Biochemist: The target is the cell division protein ZapA from Bacteroidota, possibly just one domain of it: MENEEKQNITVKVAGNVFPLEIIGSQEEFYRTAENIFKQKIEYYEKKYTESPRNAIIAMAGYDITVCFLRYINSIDNSNVIRELEELL

The starting design is a 64-residue minibinder: MSRRLLRKVARFFVKAMSGEDAEMFLRIYADLEGEDFEELLEEFREEIYNEDGEYLTPEEVKSL

Predicted structure:
Amino acid sequence: MENEEKQNITVKVAGNVFPLEIIGSQEEFYRTAENIFKQKIEYYEKKYTESPRNAIIAMAGYDITVCFLRYINSIDNSNVIRELEELL
Amino acid sequence: MSRRLLRKVARFFVKAMSGEDAEMFLRIYADLEGEDFEELLEEFREEIYNEDGEYLTPEEVKSL
């Protein structure tokens, strides 16, 4: 909370490097997100060895999105899920 | 969690790719969710193919 300063970091997403300006105290979240996404991509690459990379990346993204939605559903009622449905 | 919501999430990703890549994504999706790929392909046909029956190009997807 006390570190409100912004800082520039680089993140690696699906083999691409992106510069980001973040709140400095949040860097660990970005590093964890990098690792989670990398692990999901590797999981689906091993499982679907003949599939194009864009489909694999999309599936990793789908997987993580579903995990997020399942979590939100577990701590909140269907109202939040319903609102998200209308945005999609 | 409803299958309808999962389908909306899948459609979001399908719409973000070329038709060729989206079709391969649907094959994976069908396998994981235990759904019939051919029925899914028909459901998503307009997101995968143009009016001439060819895969949507990245440029066509971007303009949607």

How does it sit on the target?

Structural biologist: The structures and binding effects here all come from computational prediction, not laboratory measurement. The binder lays its first two helices against a mostly helical surface. Its Val9, Ala10, Phe13, Phe25 and Tyr29 gather around target Tyr62, to which its Glu33 makes a hydrogen bond. The first helix also reaches target Leu69 and Glu85, and the second reaches target Tyr44 and Tyr48. Each new design is compared with its parent, the best design so far.

Biochemist: The first design changes binder Met1 to Val and Phe25 to Val. Met1 touches target Leu69 and Arg70, while Phe25 rests on target Ala55, Ala58, Met59 and Tyr62. True or false: it is predicted to bind less tightly than the parent.

Structural biologist: True, far less tightly, and no reliable bound arrangement emerges. Valine may leave the ring's space unfilled, but the substitutions cannot be judged separately.

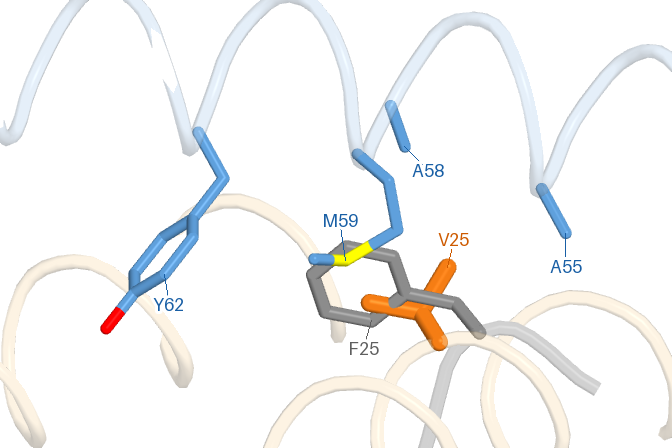
Binder Phe25 to Val, with the old side chain gray, the new one orange, and target Ala55, Ala58, Met59 and Tyr62 blue. Throughout, dashed lines are the polar contacts of just the one model drawn; the description keeps to bonds found in a majority of the models.

Biochemist: Binder Phe13, in the first helix, lies against target Ala58, Gly61 and Tyr62. Should Phe13 to Val bind worse than the parent?

Structural biologist: Yes, it is predicted to be much worse, with no dependable placement on the target. The target's small alanine and glycine probably leave a hollow that a ring fills and valine cannot.

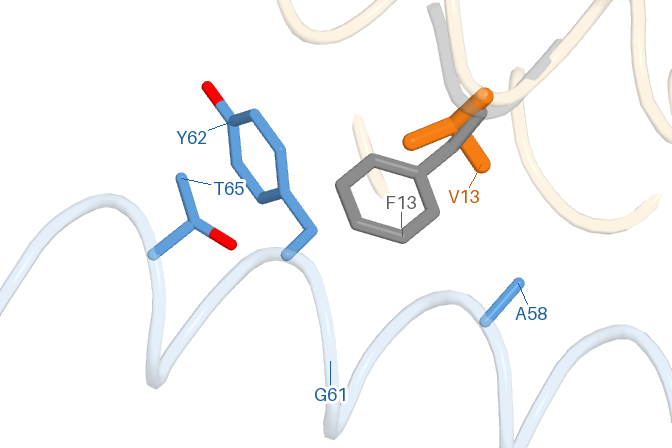
Binder Phe13 to Val, beside target Ala58, Gly61, Tyr62 and Thr65.

Biochemist: Binder Ala10 touches target Tyr62, and binder Asp21 hydrogen-bonds to target Asn54. How would you describe the impact of Ala10 to Leu with Asp21 to Tyr?

Structural biologist: Strongly negative, most likely, and the prediction leaves the binder's position uncertain. Leucine could crowd target Tyr62, and tyrosine could forfeit the hydrogen bond; either might be enough.

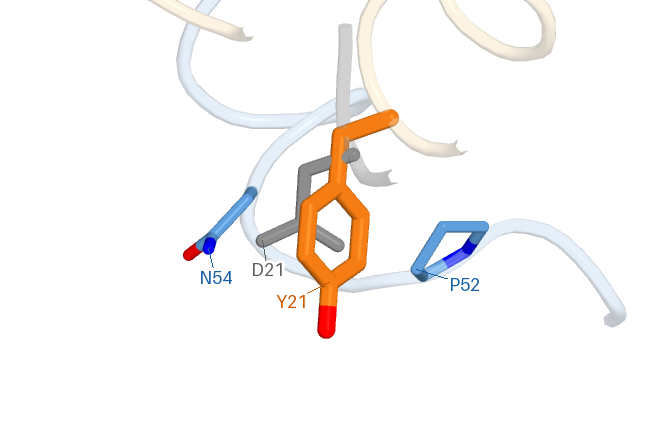
Binder Asp21 to Tyr, near target Pro52 and Asn54.

Biochemist: Binder Asp31, in the second helix, leans on target Tyr48 and hydrogen-bonds to it. True or false: Asp31 to Glu changes binding very little.

Structural biologist: False; predicted binding deteriorates. Glutamate only grazes Tyr48, binder Leu32 loses its contact with that ring, and binder Lys8 loses its hydrogen bond to the backbone of target Glu85. The charge is unchanged, so the extra length probably misplaces the carboxylate.

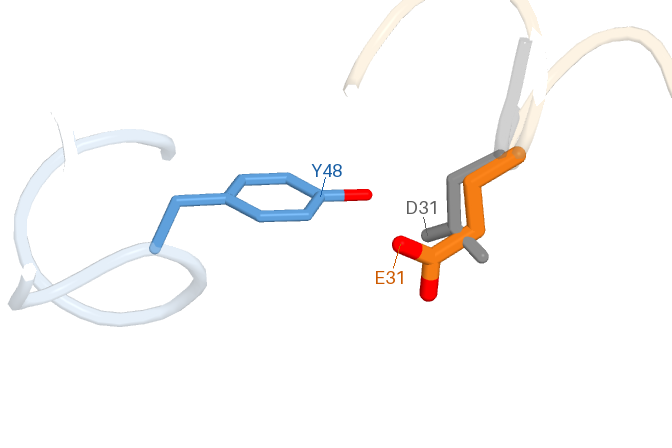
Binder Asp31 to Glu, beside target Tyr48.

Biochemist: Binder Leu32 sits against target Tyr44, Tyr48 and Met59. True or false: the Leu32 to Ile design binds less tightly than the parent.

Structural biologist: False; it is predicted to bind more tightly, and becomes the parent. Isoleucine touches the same residues, so the contacts alone don't explain the gain. Its branch, nearer the backbone, may suit this hydrophobic patch better.

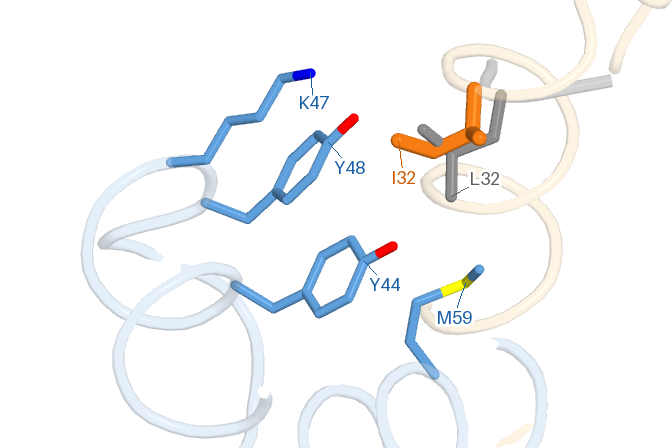
Binder Leu32 to Ile, among target Tyr44, Lys47, Tyr48 and Met59.

Biochemist: In the first helix, binder Leu6 meets target Val66. In deciding what to keep, should we expect Leu6 to Phe to bind worse than the new parent?

Structural biologist: Yes, far worse by prediction, with no convincing complex. Both side chains are hydrophobic, which suggests the rigid ring is too bulky here.

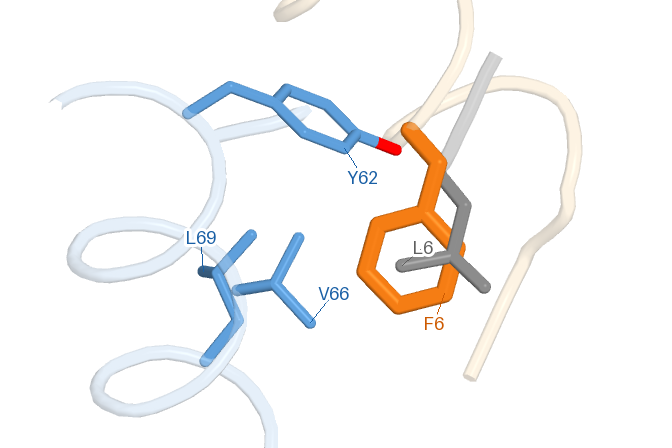
Binder Leu6 to Phe, near target Tyr62, Val66 and Leu69.

Biochemist: What is the impact of binder Ala10 to Ile, where alanine touches target Tyr62?

Structural biologist: Very negative, the prediction says. Isoleucine still touches Tyr62, but binder Leu6 comes away from target Val66. Extra bulk may wedge the helices apart, which would also fit the earlier design with leucine here.

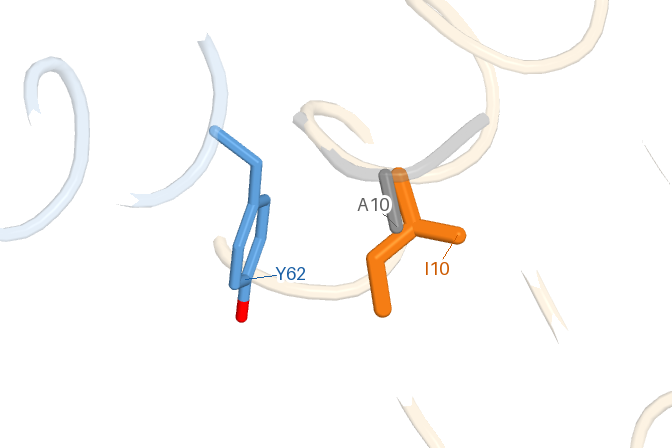
Binder Ala10 to Ile, beside target Tyr62.

Biochemist: Binder Ile28, in the second helix, contacts target Tyr48 and Met59. True or false: Ile28 to Met makes little difference to binding.

Structural biologist: False; predicted binding improves, so Met28 joins Ile32 in the parent. Methionine keeps those contacts and adds target Ser51, Ala55 and Ile56, although binder Phe25 gives up Ala55. The longer, flexible chain seems to reach a recess that isoleucine cannot.

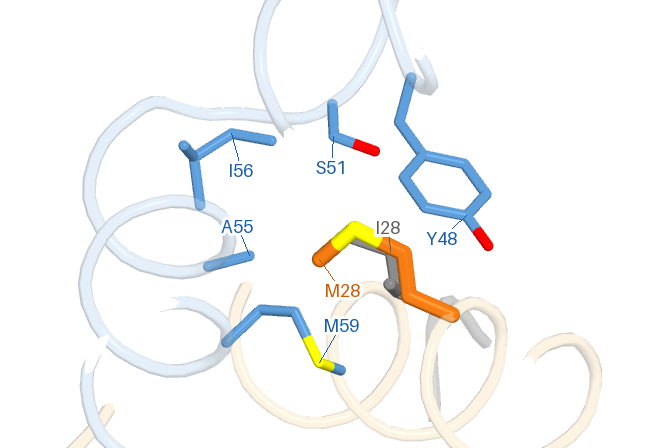
Binder Ile28 to Met, among target Tyr48, Ser51, Ala55, Ile56 and Met59.

Biochemist: Now take binder Met1 to Leu with Phe25 to Ile. Met1 lies on target Leu69 and Arg70, and Phe25 on target Ala58, Met59 and Tyr62. True or false: this design binds less tightly than the parent.

Structural biologist: True, modelled binding is far weaker, and the binder finds no clear seat. Losing the ring beside Tyr62 is a plausible cause, but Met1 again changes with it.

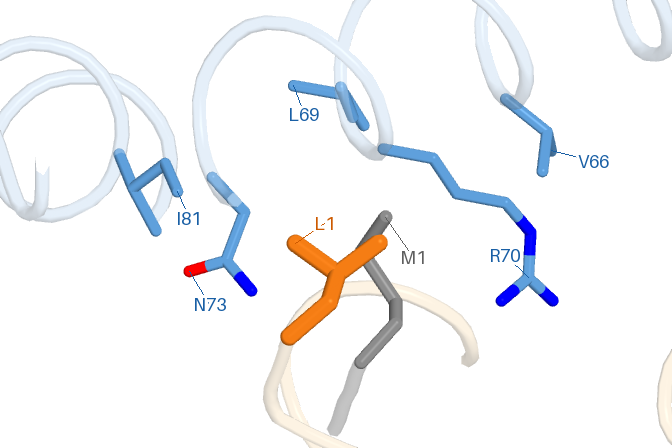
Binder Met1 to Leu, near target Val66, Leu69, Arg70, Asn73 and Ile81.

Biochemist: Binder Ser63, in the fourth helix, makes no lasting contact with the target. Should Ser63 to Glu bind worse than the parent?

Structural biologist: No, it is expected to bind about the same. Glutamate also stays clear of the target, which presumably makes its charge unimportant. The substitution is not carried forward.

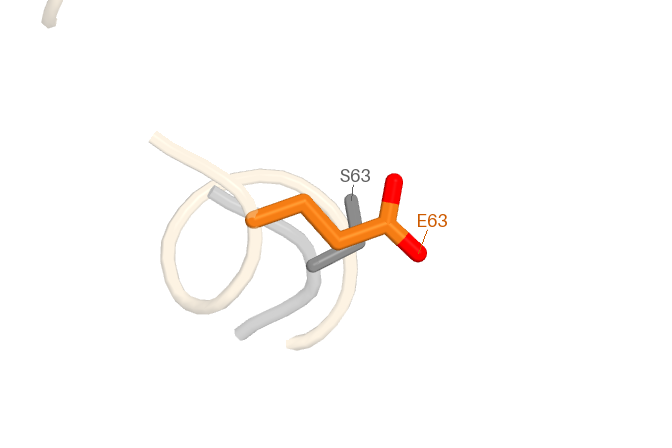
Binder Ser63 to Glu, with no target residue close enough to draw.

Biochemist: How would you describe the impact of binder Phe13 to Asn, replacing the ring that covers target Ala58, Gly61 and Tyr62?

Structural biologist: Severely negative in the prediction, which yields no trustworthy complex. Polar asparagine and hydrophobic valine both fare badly, pointing to a need for the ring's size and shape.

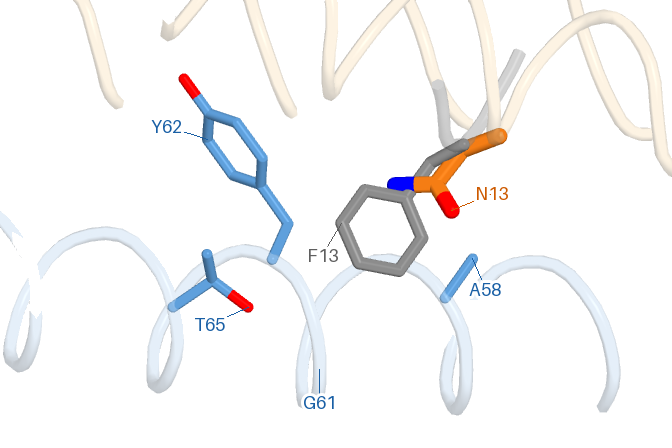
Binder Phe13 to Asn, beside target Ala58, Gly61, Tyr62 and Thr65.

Biochemist: In this parent, binder Asp21 nestles against target Pro52 and Asn54, hydrogen-bonding to the latter. True or false: Asp21 to Leu hardly changes binding.

Structural biologist: False; computed binding deteriorates sharply, and the interface is no longer well defined. Leucine has a similar branched shape but its side chain cannot hydrogen-bond, so the polar link probably matters. Aspartate may also stabilize the start of the second helix.

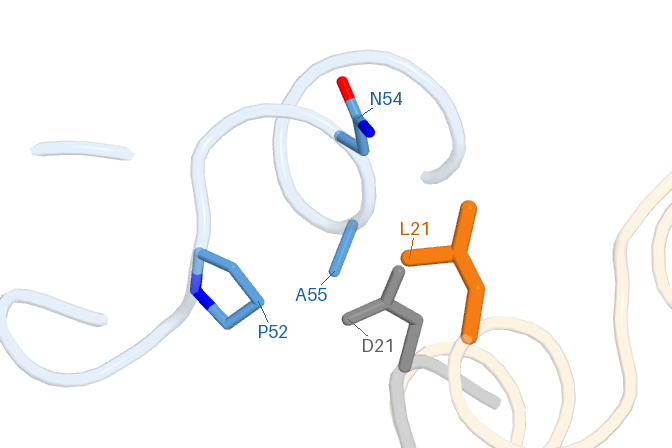
Binder Asp21 to Leu, near target Pro52, Asn54 and Ala55.

Biochemist: Binder Val9 touches target Tyr62 and Thr65, and binder Phe25 touches target Ala58, Met59 and Tyr62. True or false: Val9 to Met with Phe25 to Ser weakens binding.

Structural biologist: True, the predicted loss is large, and no binding mode stands out. Serine may leave a cavity, or methionine may crowd Tyr62; this design cannot tell us which.

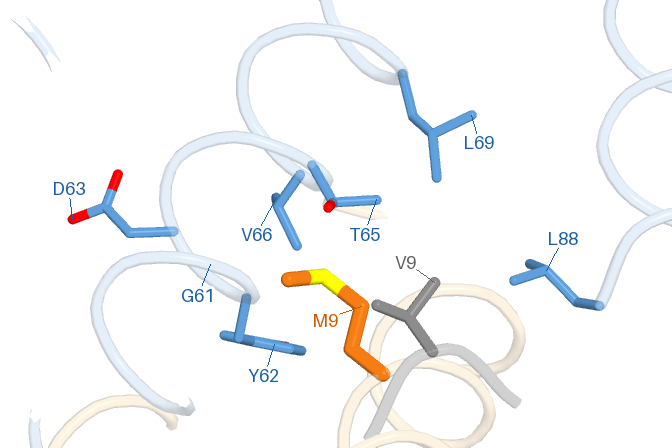
Binder Val9 to Met, laid onto the parent's pose, near target Gly61, Tyr62, Thr65, Val66 and Leu69.

Biochemist: Suppose Phe25 to Ser, at that same site, comes instead with binder Ile32 to Met, where isoleucine meets target Tyr44, Tyr48 and Met59. Should that bind worse than the parent?

Structural biologist: Yes, it is predicted to be far worse, again without a credible fit. Serine is common to both designs, which casts suspicion on the missing ring, though Met32 could contribute.

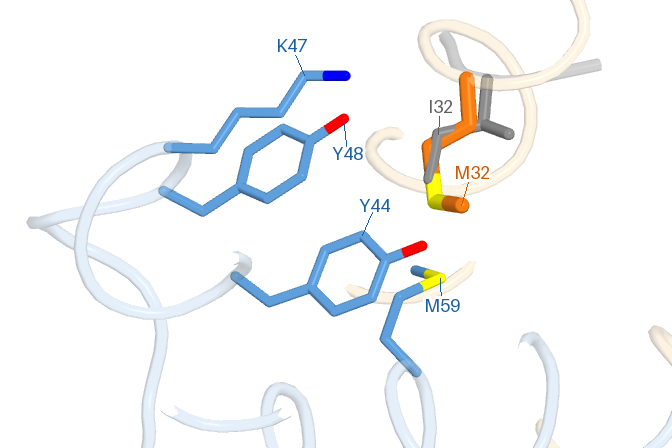
Binder Ile32 to Met, among target Tyr44, Lys47, Tyr48 and Met59.

Biochemist: In the first helix, binder Leu5 rests on target Leu69 and Glu85, while binder Phe12 just brushes target Leu88. What is the impact of Leu5 to Val with Phe12 to Ile?

Structural biologist: Positive, most likely: predicted binding improves, and both enter the parent. Val5 keeps Glu85 and trades Leu69 for target Ile81, while Ile12 has no persistent partner on the target. Smaller side chains may let this helix settle better, but neither substitution can be credited alone.

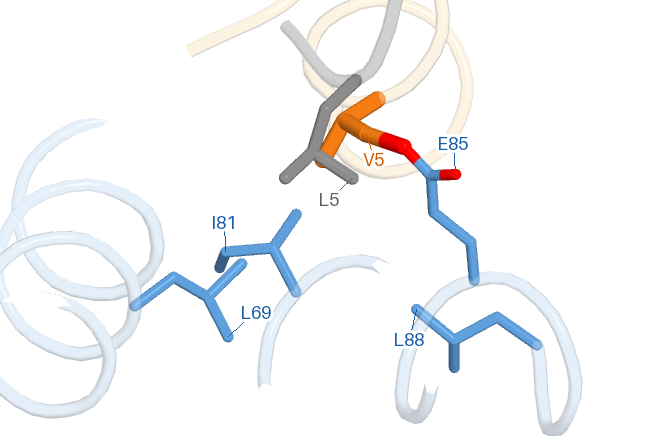
Binder Leu5 to Val, near target Leu69, Ile81, Glu85 and Leu88.

Biochemist: Binder Asp21 still engages target Pro52 and Asn54, and binder Phe25 still covers target Ala58, Met59 and Tyr62. True or false: Asp21 to Ala with Phe25 to Tyr changes binding very little.

Structural biologist: False; predicted binding falls steeply, and the binder cannot be placed with confidence. Alanine cannot make the side-chain hydrogen bond, and tyrosine may push a hydroxyl into a nonpolar patch. Either could be responsible, and the parent stands.

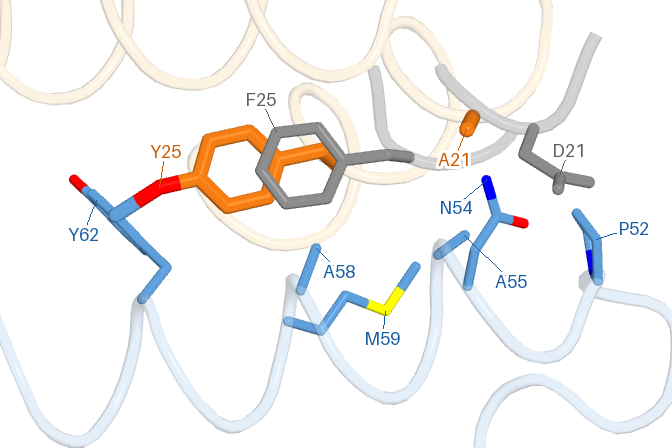
Binder Phe25 to Tyr and Asp21 to Ala, with target Pro52, Asn54, Ala55, Ala58, Met59 and Tyr62.

Biochemist: Which design is best overall?

Structural biologist: The one combining Leu32 to Ile, Ile28 to Met, Leu5 to Val and Phe12 to Ile: MSRRVLRKVARIFVKAMSGEDAEMFLRMYADIEGEDFEELLEEFREEIYNEDGEYLTPEEVKSL

It is predicted to bind far better than the starting design. Its interface is modelled with confidence and includes a salt bridge from binder Arg4 to target Glu85.

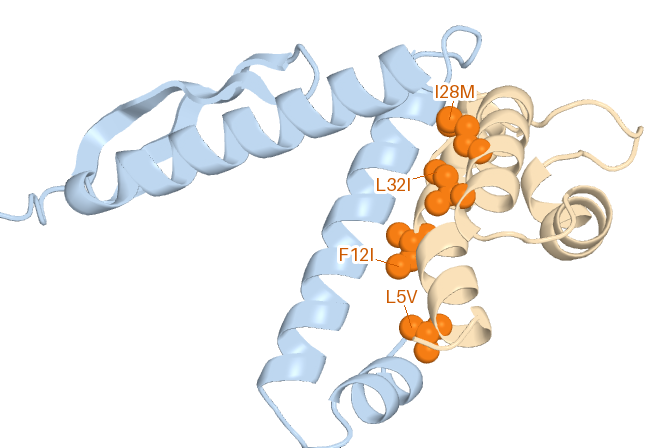
The whole final complex, with the target pale blue, the binder pale orange, and side chains that differ from the start as orange spheres.

Biochemist: So what does this target want from a binder?

Structural biologist: The predictions favor a closely fitted hydrophobic core around target Ala58, Met59 and Tyr62. On the binder, that means phenylalanine at 13 and probably at 25, although Phe25 never changes alone. Nearby, they favor a small Ala10 and an aliphatic Leu6, with Val9, Tyr29 and Glu33 also meeting target Tyr62. Toward target Tyr48, they prefer a long, flexible methionine at binder position 28 and isoleucine at 32. At the first helix's edge, Val5 and Ile12 are favored as a pair.

They also favor short hydrogen-bonding side chains: binder Asp21 for target Asn54, and binder Asp31 for target Tyr48. Avoid shrinking the core rings, adding bulk at binder positions 6 or 10, making 21 hydrophobic, or lengthening the acid at 31.